# Side-chain chemistry of a minibinder against a Campylobacter nucleotidyltransferase

The site posed a mixed chemical problem: exposed hydrophobic side chains needed covering, a strand edge offered backbone hydrogen bonds, and charged residues lay among them. The target was a nucleotidyltransferase family protein from Campylobacter sputorum, possibly a single domain, and the binder was a 90-residue minibinder. All structures and outcomes here were computed, not measured.

Target sequence: MLTKDDILKYLSEIKPLLQKDGIKEIGLFESYAIGEEETNSDVDLVVFTEKEFLDRLKGIDCILYFENLREKISKDLNKPVDLVKVFQKKN

Starting binder: MTEGLTKEEREKVNMYIDFMFEELGIMSLRMALRILRTIIKIVKKNKSDEKAFKEVKKLAREYRPEAIRLRRKYRRGKKENGGKFKGLFN

Here is the predicted structure of the unmutated complex.
């Protein structure tokens, strides 16, 4: 059974790969984070990016990048995954 | 989903998506995909930039409650784990 610790270990393993793409941080969120998970619960992840990420990946391309990432993580964990992004104010 | 967009349409869609990012401040990928689909429809339906942007502003207002709920869940998750998720809250 997939646990919180299993997910956190996985995230730690892929973090360097994602940092090459401009992802600064990725973390566990919602149901697994607050103990409401069920066998078929989604894995909810929050993502923070480097400041320049959105300058390189405009709207559509940003969404497509994260959909590809969601698919990879979902396959690797054998669980449904959703991603959440907190948007920072532009400077 | 986006293969039927002209260069001009793609530029408008990108602009409106970036507007949604700024207005909502937080977004799940599920929200983003629904918003993208809707914005594509808005751009294809409305040749007037003024009319299209009016609809995009309405869309932002419609999604505001979902963004607020998502932000509340984010804050609760952060608080309950004391910022101890590796990679999340360094």

Each candidate was compared with its parent, the best design so far. All mutations were in the binder, and residues of its partner are marked "target".

## Candidate 1

Carrying Gly25→Ala/Arg30→His/Phe85→Arg, the predicted complex appeared about as stable as the parent. Ala25 kept the backbone hydrogen bond to target Phe87. His30 gave up salt bridges to target Asp42 and Asp82 but hydrogen-bonded to the latter, while Arg85 brought positive charge near target Lys4. New contacts from the first helix to target Lys58 and Gly59 may have compensated.

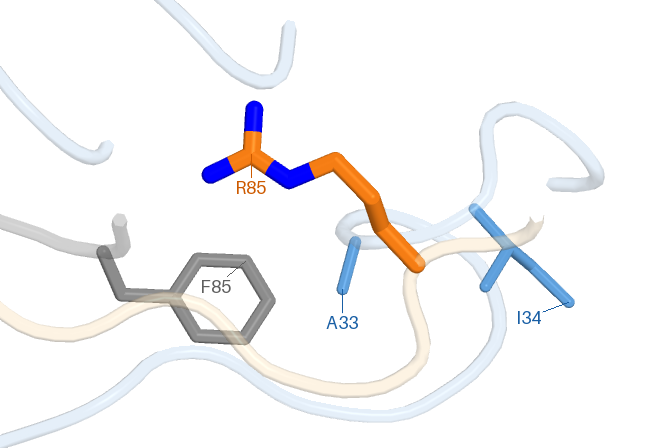
Phe85→Arg near target Ala33 and Ile34, with the old binder overlaid on the new pose; old side chains are gray, new ones orange and target residues blue. Here and below, any dashes link polar atoms that lie close in one sampled model; only those that persist from model to model count as bonds in the text.

## Candidate 2

Asn14→Leu/Arg30→His/Tyr74→Met brought a large predicted loss in complex formation. Leu14 could not make asparagine's hydrogen bond to the backbone of target Ile60, Met74 traded target Phe48 for Phe29, and His30 merely packed against target Asp82. Since His30 had been tolerated before, suspicion fell on the other mutations.

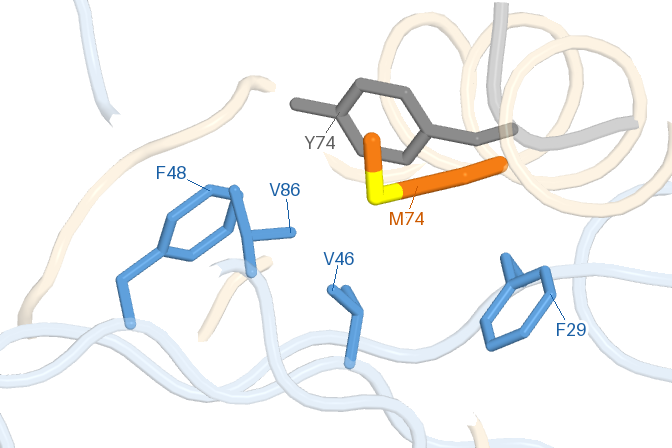
Tyr74→Met among target Phe29, Val46, Phe48 and Val86.

## Candidate 3

For Leu29→His/Leu33→Tyr/Lys73→Asn, the model expected binding to hold. In the second helix, His29 left target Phe66 and Glu67 but kept its backbone bond to target Leu83. Tyr33 still covered target Ile63 and also reached Glu67, perhaps offsetting that loss. Asn73 gave up the salt bridge to target Glu30.

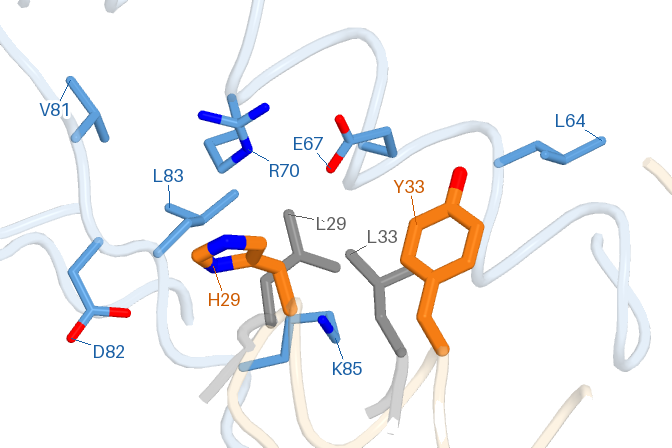
Leu29→His/Leu33→Tyr beside target Glu67, Arg70, Asp82 and Leu83.

## Candidate 4

With Gly77→Gln/Lys86→Pro, the modelled complex appeared more stable than the parent. Gly77, in the third helix, had made no steady contact; glutamine packed against target Phe29, Glu30 and Ile34 and hydrogen-bonded to the Glu30 backbone. Loop residue Lys86 had only grazed the target, whereas proline lay against target Lys4, Leu28 and Ala33 and made a backbone bond with Leu28.

Proline may also have stiffened the loop, though neither mutation was tested alone. This candidate became the parent.

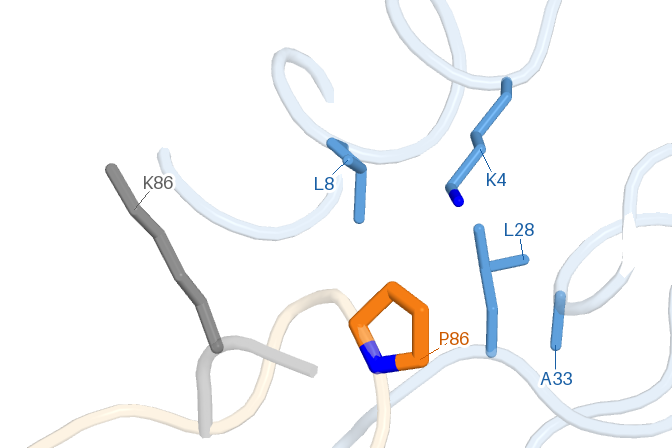
Lys86→Pro near target Lys4, Leu8, Leu28 and Ala33, with the old binder overlaid on the new pose.

## Candidate 5

Met27→His/Lys73→Pro made no real difference to predicted complex formation. Strand residue 27 bonded to target Lys85 through its backbone, which histidine did equally well. Pro73 exchanged the salt bridge to target Glu30 for packing on Phe29, again suggesting that the bridge was dispensable.

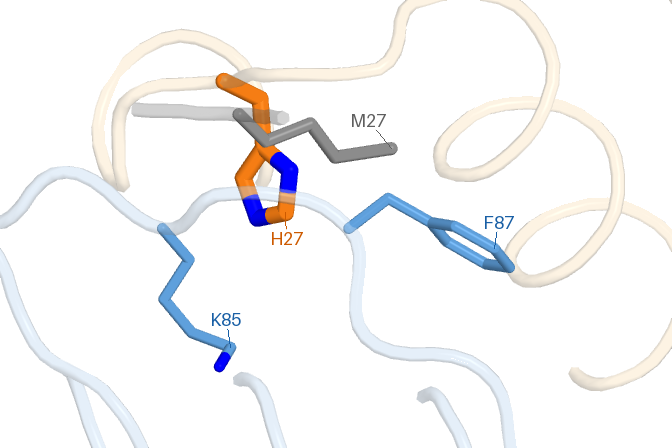
Met27→His beside target Lys85 and Phe87.

## Candidate 6

For Phe21→Leu/Met27→Leu/Lys73→Arg, binding was expected to stay level. Phe21, in the first helix, had touched target Leu54, Cys62, Ile63 and Phe87; the smaller leucine reached only Phe87. Leu27 kept its backbone bond and added packing on that same target ring, possibly compensating. Arg73 preserved the salt bridge.

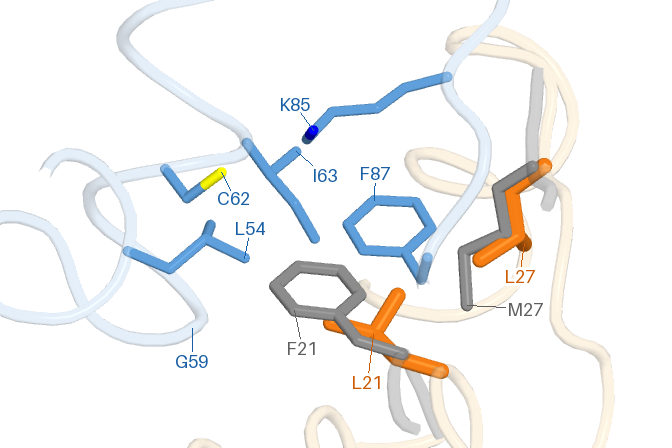
Phe21→Leu/Met27→Leu near target Leu54, Cys62, Ile63, Lys85 and Phe87.

## Candidate 7

Carrying Phe21→Tyr/Leu88→Asp/Phe89→Glu, the predicted complex appeared less stable than the parent. Tyr21 retained only target Phe87, perhaps because its hydroxyl suited the nonpolar patch poorly. In the terminal loop, Asp88 lost leucine's packing on target Ile26 and placed a carboxylate near target Glu25, a likely repulsion. Position 89 barely met the target with either side chain.

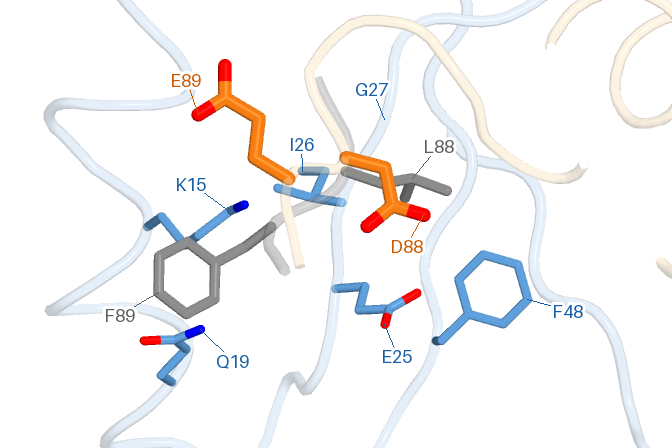
Leu88→Asp/Phe89→Glu near target Lys15, Glu25, Ile26 and Phe48.

## Candidate 8

Phe21→Met/Ile26→Thr/Leu36→Ala led to a predicted loss in complex formation. Met21 kept target Cys62 and Phe87 but not Leu54 or Ile63. Thr26 largely lost isoleucine's packing on target Val84 and Val86, and Ala36 scarcely reached target Ile63. Thinner hydrophobic coverage was the probable shared cause.

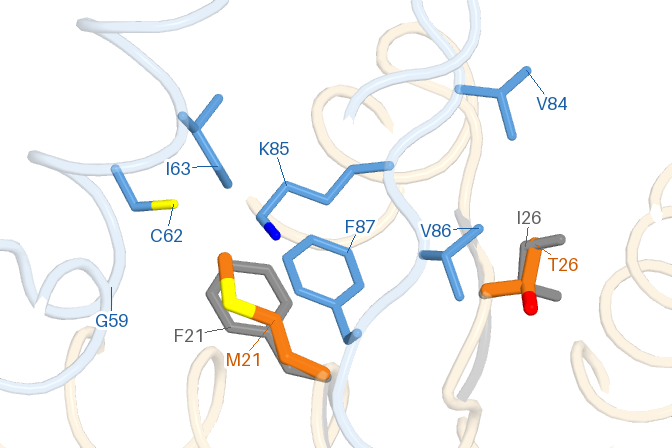
Phe21→Met/Ile26→Thr near target Cys62, Ile63, Val84, Val86 and Phe87.

## Candidate 9

For Phe21→Thr/Leu29→Tyr/Ala32→Tyr, the model expected binding to fall sharply. Thr21 touched only target Phe87. Tyr29 kept its backbone bond to target Leu83 but lost leucine's packing there and on target Phe66, Glu67 and Arg70. Tyr32 reached target Ile63 and Phe87, while binder Leu33 lost Ile63, suggesting that the new rings crowded the second helix.

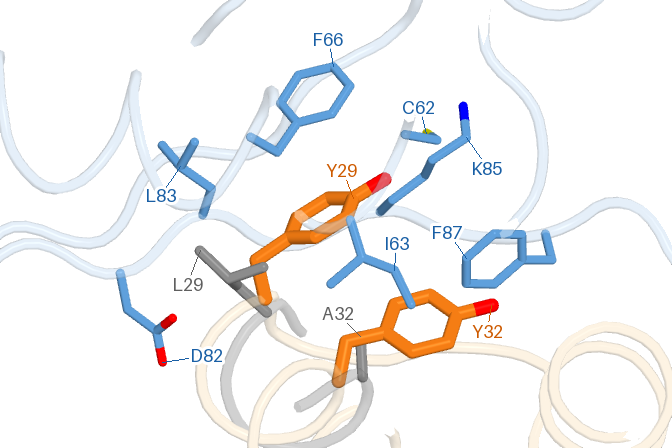
Leu29→Tyr/Ala32→Tyr near target Ile63, Phe66, Leu83 and Phe87.

## Candidate 10

With Gly25→Ala/Met27→Arg/Leu88→Arg, the modelled complex appeared less stable than the parent. Arg88 formed a salt bridge with target Glu25 and packed on Phe48, but Arg27 put like charge beside target Lys85. Ala25 lost the backbone bond to target Phe87. Alanine had kept that bond in candidate 1, so its methyl group alone seemed an insufficient explanation.

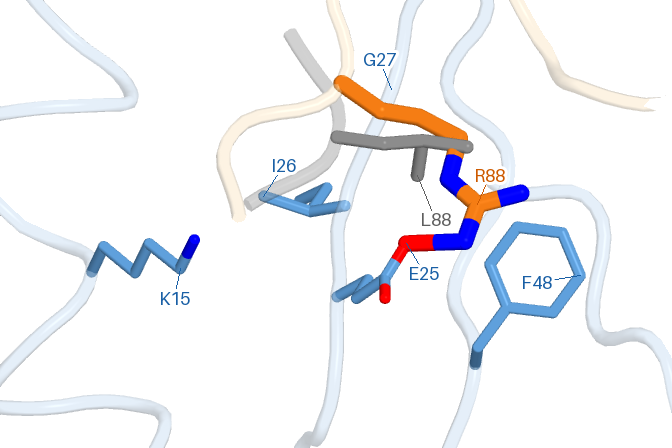
Leu88→Arg near target Glu25, Ile26 and Phe48.

## Candidate 11

Gly25→Glu/Ile26→Glu/Tyr74→Trp had an unfavorable predicted effect on complex formation. Binder Glu25 touched target Lys89 but lost the backbone bond to Phe87, and Glu26 abandoned target Val84 and Val86, a poor setting for a charge. The bulkier Trp74 kept target Phe29 and Phe48 but lost Val46 and Val86.

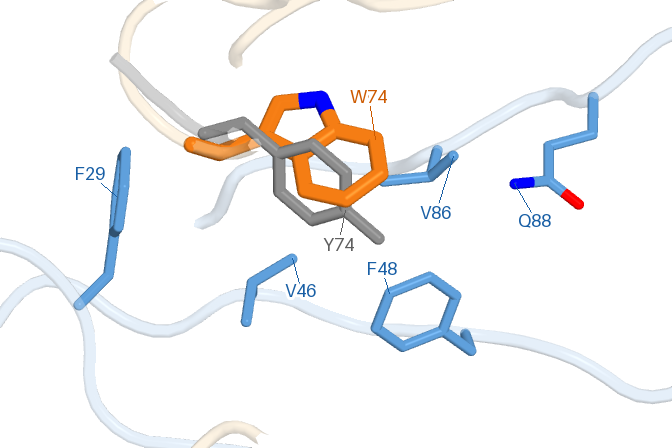
Tyr74→Trp among target Phe29, Val46, Phe48 and Val86.

## Candidate 12

For Tyr74→Phe/Leu88→Tyr, the model expected binding to hold. Phe74 reproduced tyrosine's packing on target Phe29, Val46, Phe48 and Val86, implying that the ring mattered more than the hydroxyl. Tyr88 made no steady contact, so leucine's packing on target Ile26 seemed expendable.

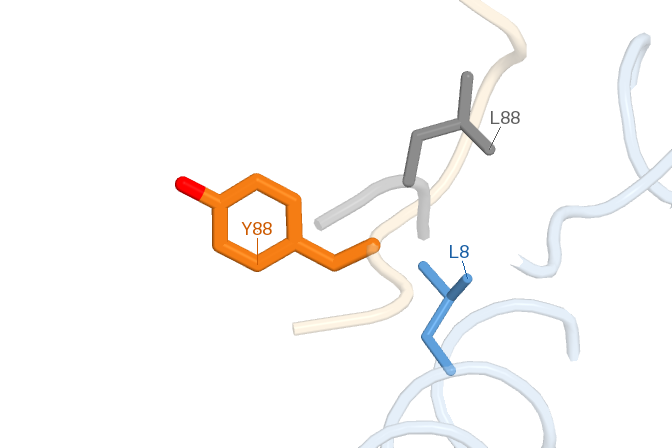
Leu88→Tyr with target Leu8, the old binder overlaid on the new pose.

## Candidate 13

Carrying Asp18→Glu/Lys73→Arg/Phe89→Glu, the predicted complex appeared more stable than the parent. Glu18, in the first helix, kept aspartate's hydrogen bond to the backbone of target Gly59 and, being longer, also packed against target Lys58. Arg73 maintained the salt bridge to target Glu30, whose side chain now also hydrogen-bonded to binder Gln77. Glu89 stayed peripheral.

Arg73 and Glu89 had each appeared earlier without a gain, making Glu18 a plausible but unproven contributor. All three were carried into the new parent.

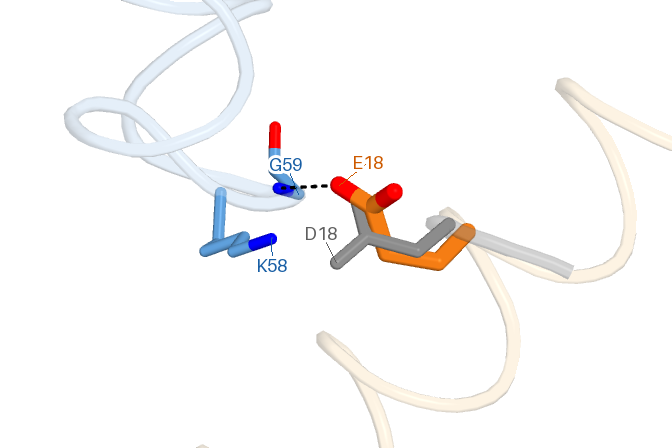
Asp18→Glu beside target Lys58 and Gly59.

## Candidate 14

Leu29→Ile/Ala32→Val/Arg73→Leu produced a predicted loss in complex formation. Ile29 kept its backbone bonds but no longer reached target Arg70. Val32 still touched target Ile63, while binder Leu33 lost it, as had happened with Tyr32. Leu73 packed on target Phe29 and Glu30 without a salt bridge. That bridge had been spared before, so β-branched side chains fitting poorly in the second helix seemed a likelier cause.

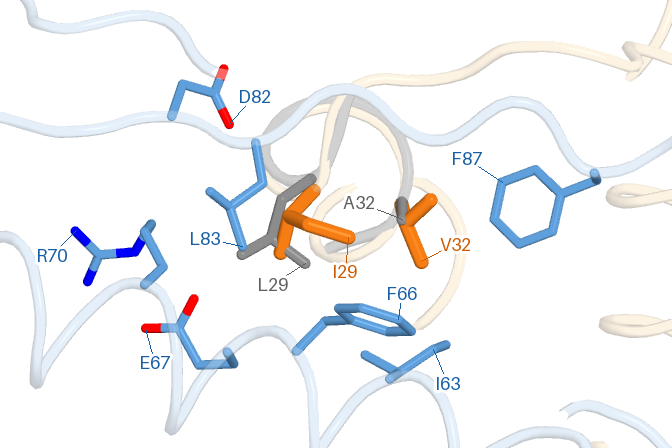
Leu29→Ile/Ala32→Val near target Ile63, Phe66, Glu67, Arg70 and Leu83.

## Candidate 15

For Asn14→Trp/Leu70→Ile, binding was expected to drop steeply. Trp14 lay against target Lys58 and Gly59 but lost both the packing and the backbone hydrogen bond at target Ile60. Ile70, in the third helix, withdrew from target Phe29 and Val84. As in candidate 2, a large predicted loss accompanied removal of Asn14, suggesting that its small amide mattered, though it was never changed alone.

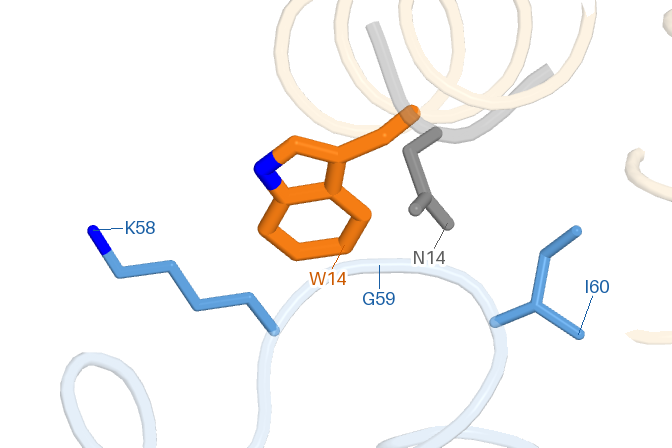
Asn14→Trp beside target Lys58, Gly59 and Ile60.

## Candidate 16

With Ile26→Tyr/Gln77→Glu, the modelled complex appeared less stable than the parent. Tyr26 kept target Val86 but exchanged Val84 for Lys89. Glu77 retained the bond to the backbone of target Glu30 but lost the side-chain bond and the packing on target Ile34. Unlike an amide, a charged carboxylate cannot donate a hydrogen bond to another carboxylate.

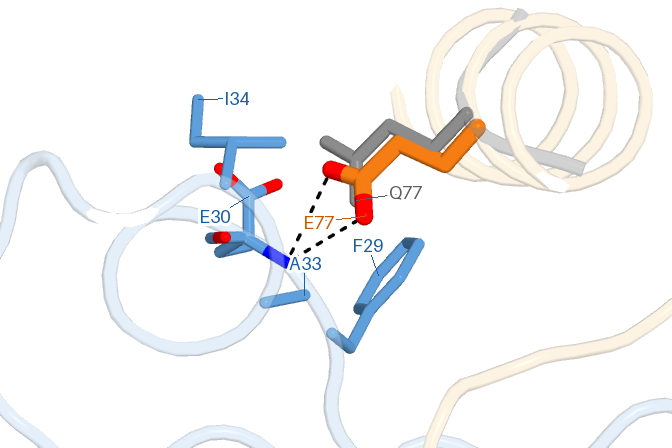
Gln77→Glu near target Phe29, Glu30, Ala33 and Ile34.

## Candidate 17

Leu5→Val/Asn90→Gly left predicted complex formation essentially unchanged. Leu5 had only brushed target Ile60, and Val5, Asn90 and Gly90 made no steady contact, so little was at stake in these terminal loops.

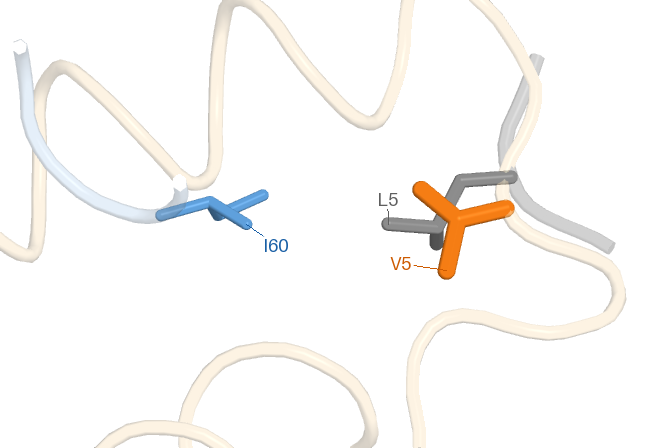
Leu5→Val near target Ile60.

## Candidate 18

For Val13→Ala/Arg71→Ile, the model expected binding to hold. Ala13, in the first helix, still packed against target Ile60, and position 71 only grazed target Val86 with either side chain. The parent was retained.

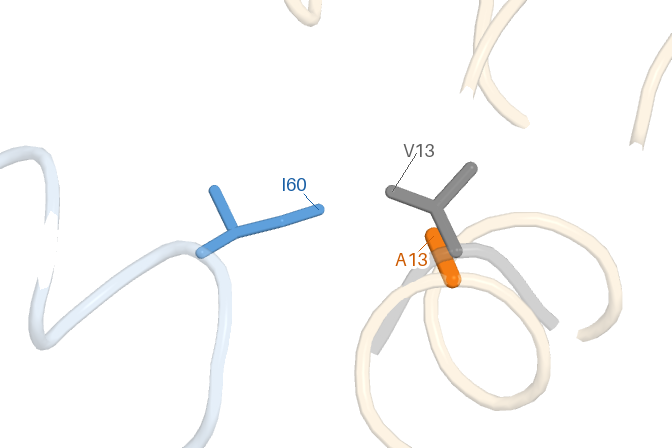
Val13→Ala beside target Ile60.

## The final design

Candidate 13 was the best overall, carrying Asp18→Glu/Lys73→Arg/Gly77→Gln/Lys86→Pro/Phe89→Glu relative to the start. It was predicted to bind far better than the starting binder, and its interface was modelled with confidence.

Final binder: MTEGLTKEEREKVNMYIEFMFEELGIMSLRMALRILRTIIKIVKKNKSDEKAFKEVKKLAREYRPEAIRLRRRYRRQKKENGGKFPGLEN

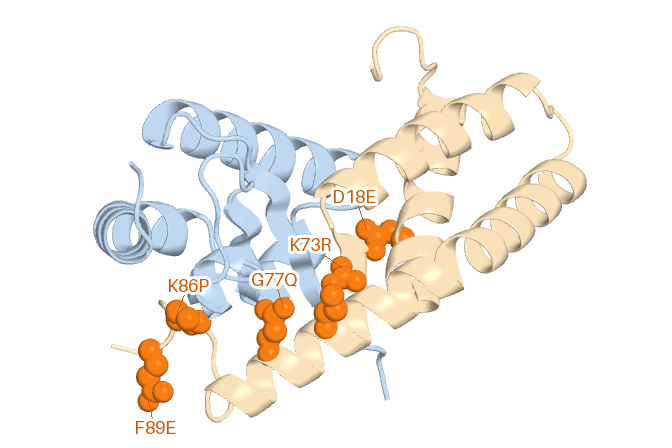
The final complex, with the target pale blue, the binder pale orange and side chains differing from the start as orange spheres.

## What this target wants from a binder

The predictions favored hydrophobic coverage held in register by hydrogen bonds to the target's backbone, although combined mutations left individual preferences uncertain. Around target Ile60 and Ile63, they favored binder Ile17, Phe21, Leu29, Leu33 and Leu36, with a small Ala32, polar Asn14 and long, acidic Glu18. Along the target's strand edge, they favored Gly25, Ile26 over target Val84 and Val86, and an uncharged residue at binder position 27.

Near target Phe29 and Phe48, the preferred binder residues were Leu70 and tyrosine or phenylalanine at 74, with Gln77 and Pro86 extending the interface. The salt bridges from binder positions 30 and 73 appeared negotiable, and positions 5, 13, 71 and 90 tolerated the changes tried.

The predictions argued against hydrophobic replacements for binder Asn14, added bulk at 32, polar or oversized residues at 26, and methionine or tryptophan at 74. They also disfavored like charges beside target Glu25, Glu30 or Lys85.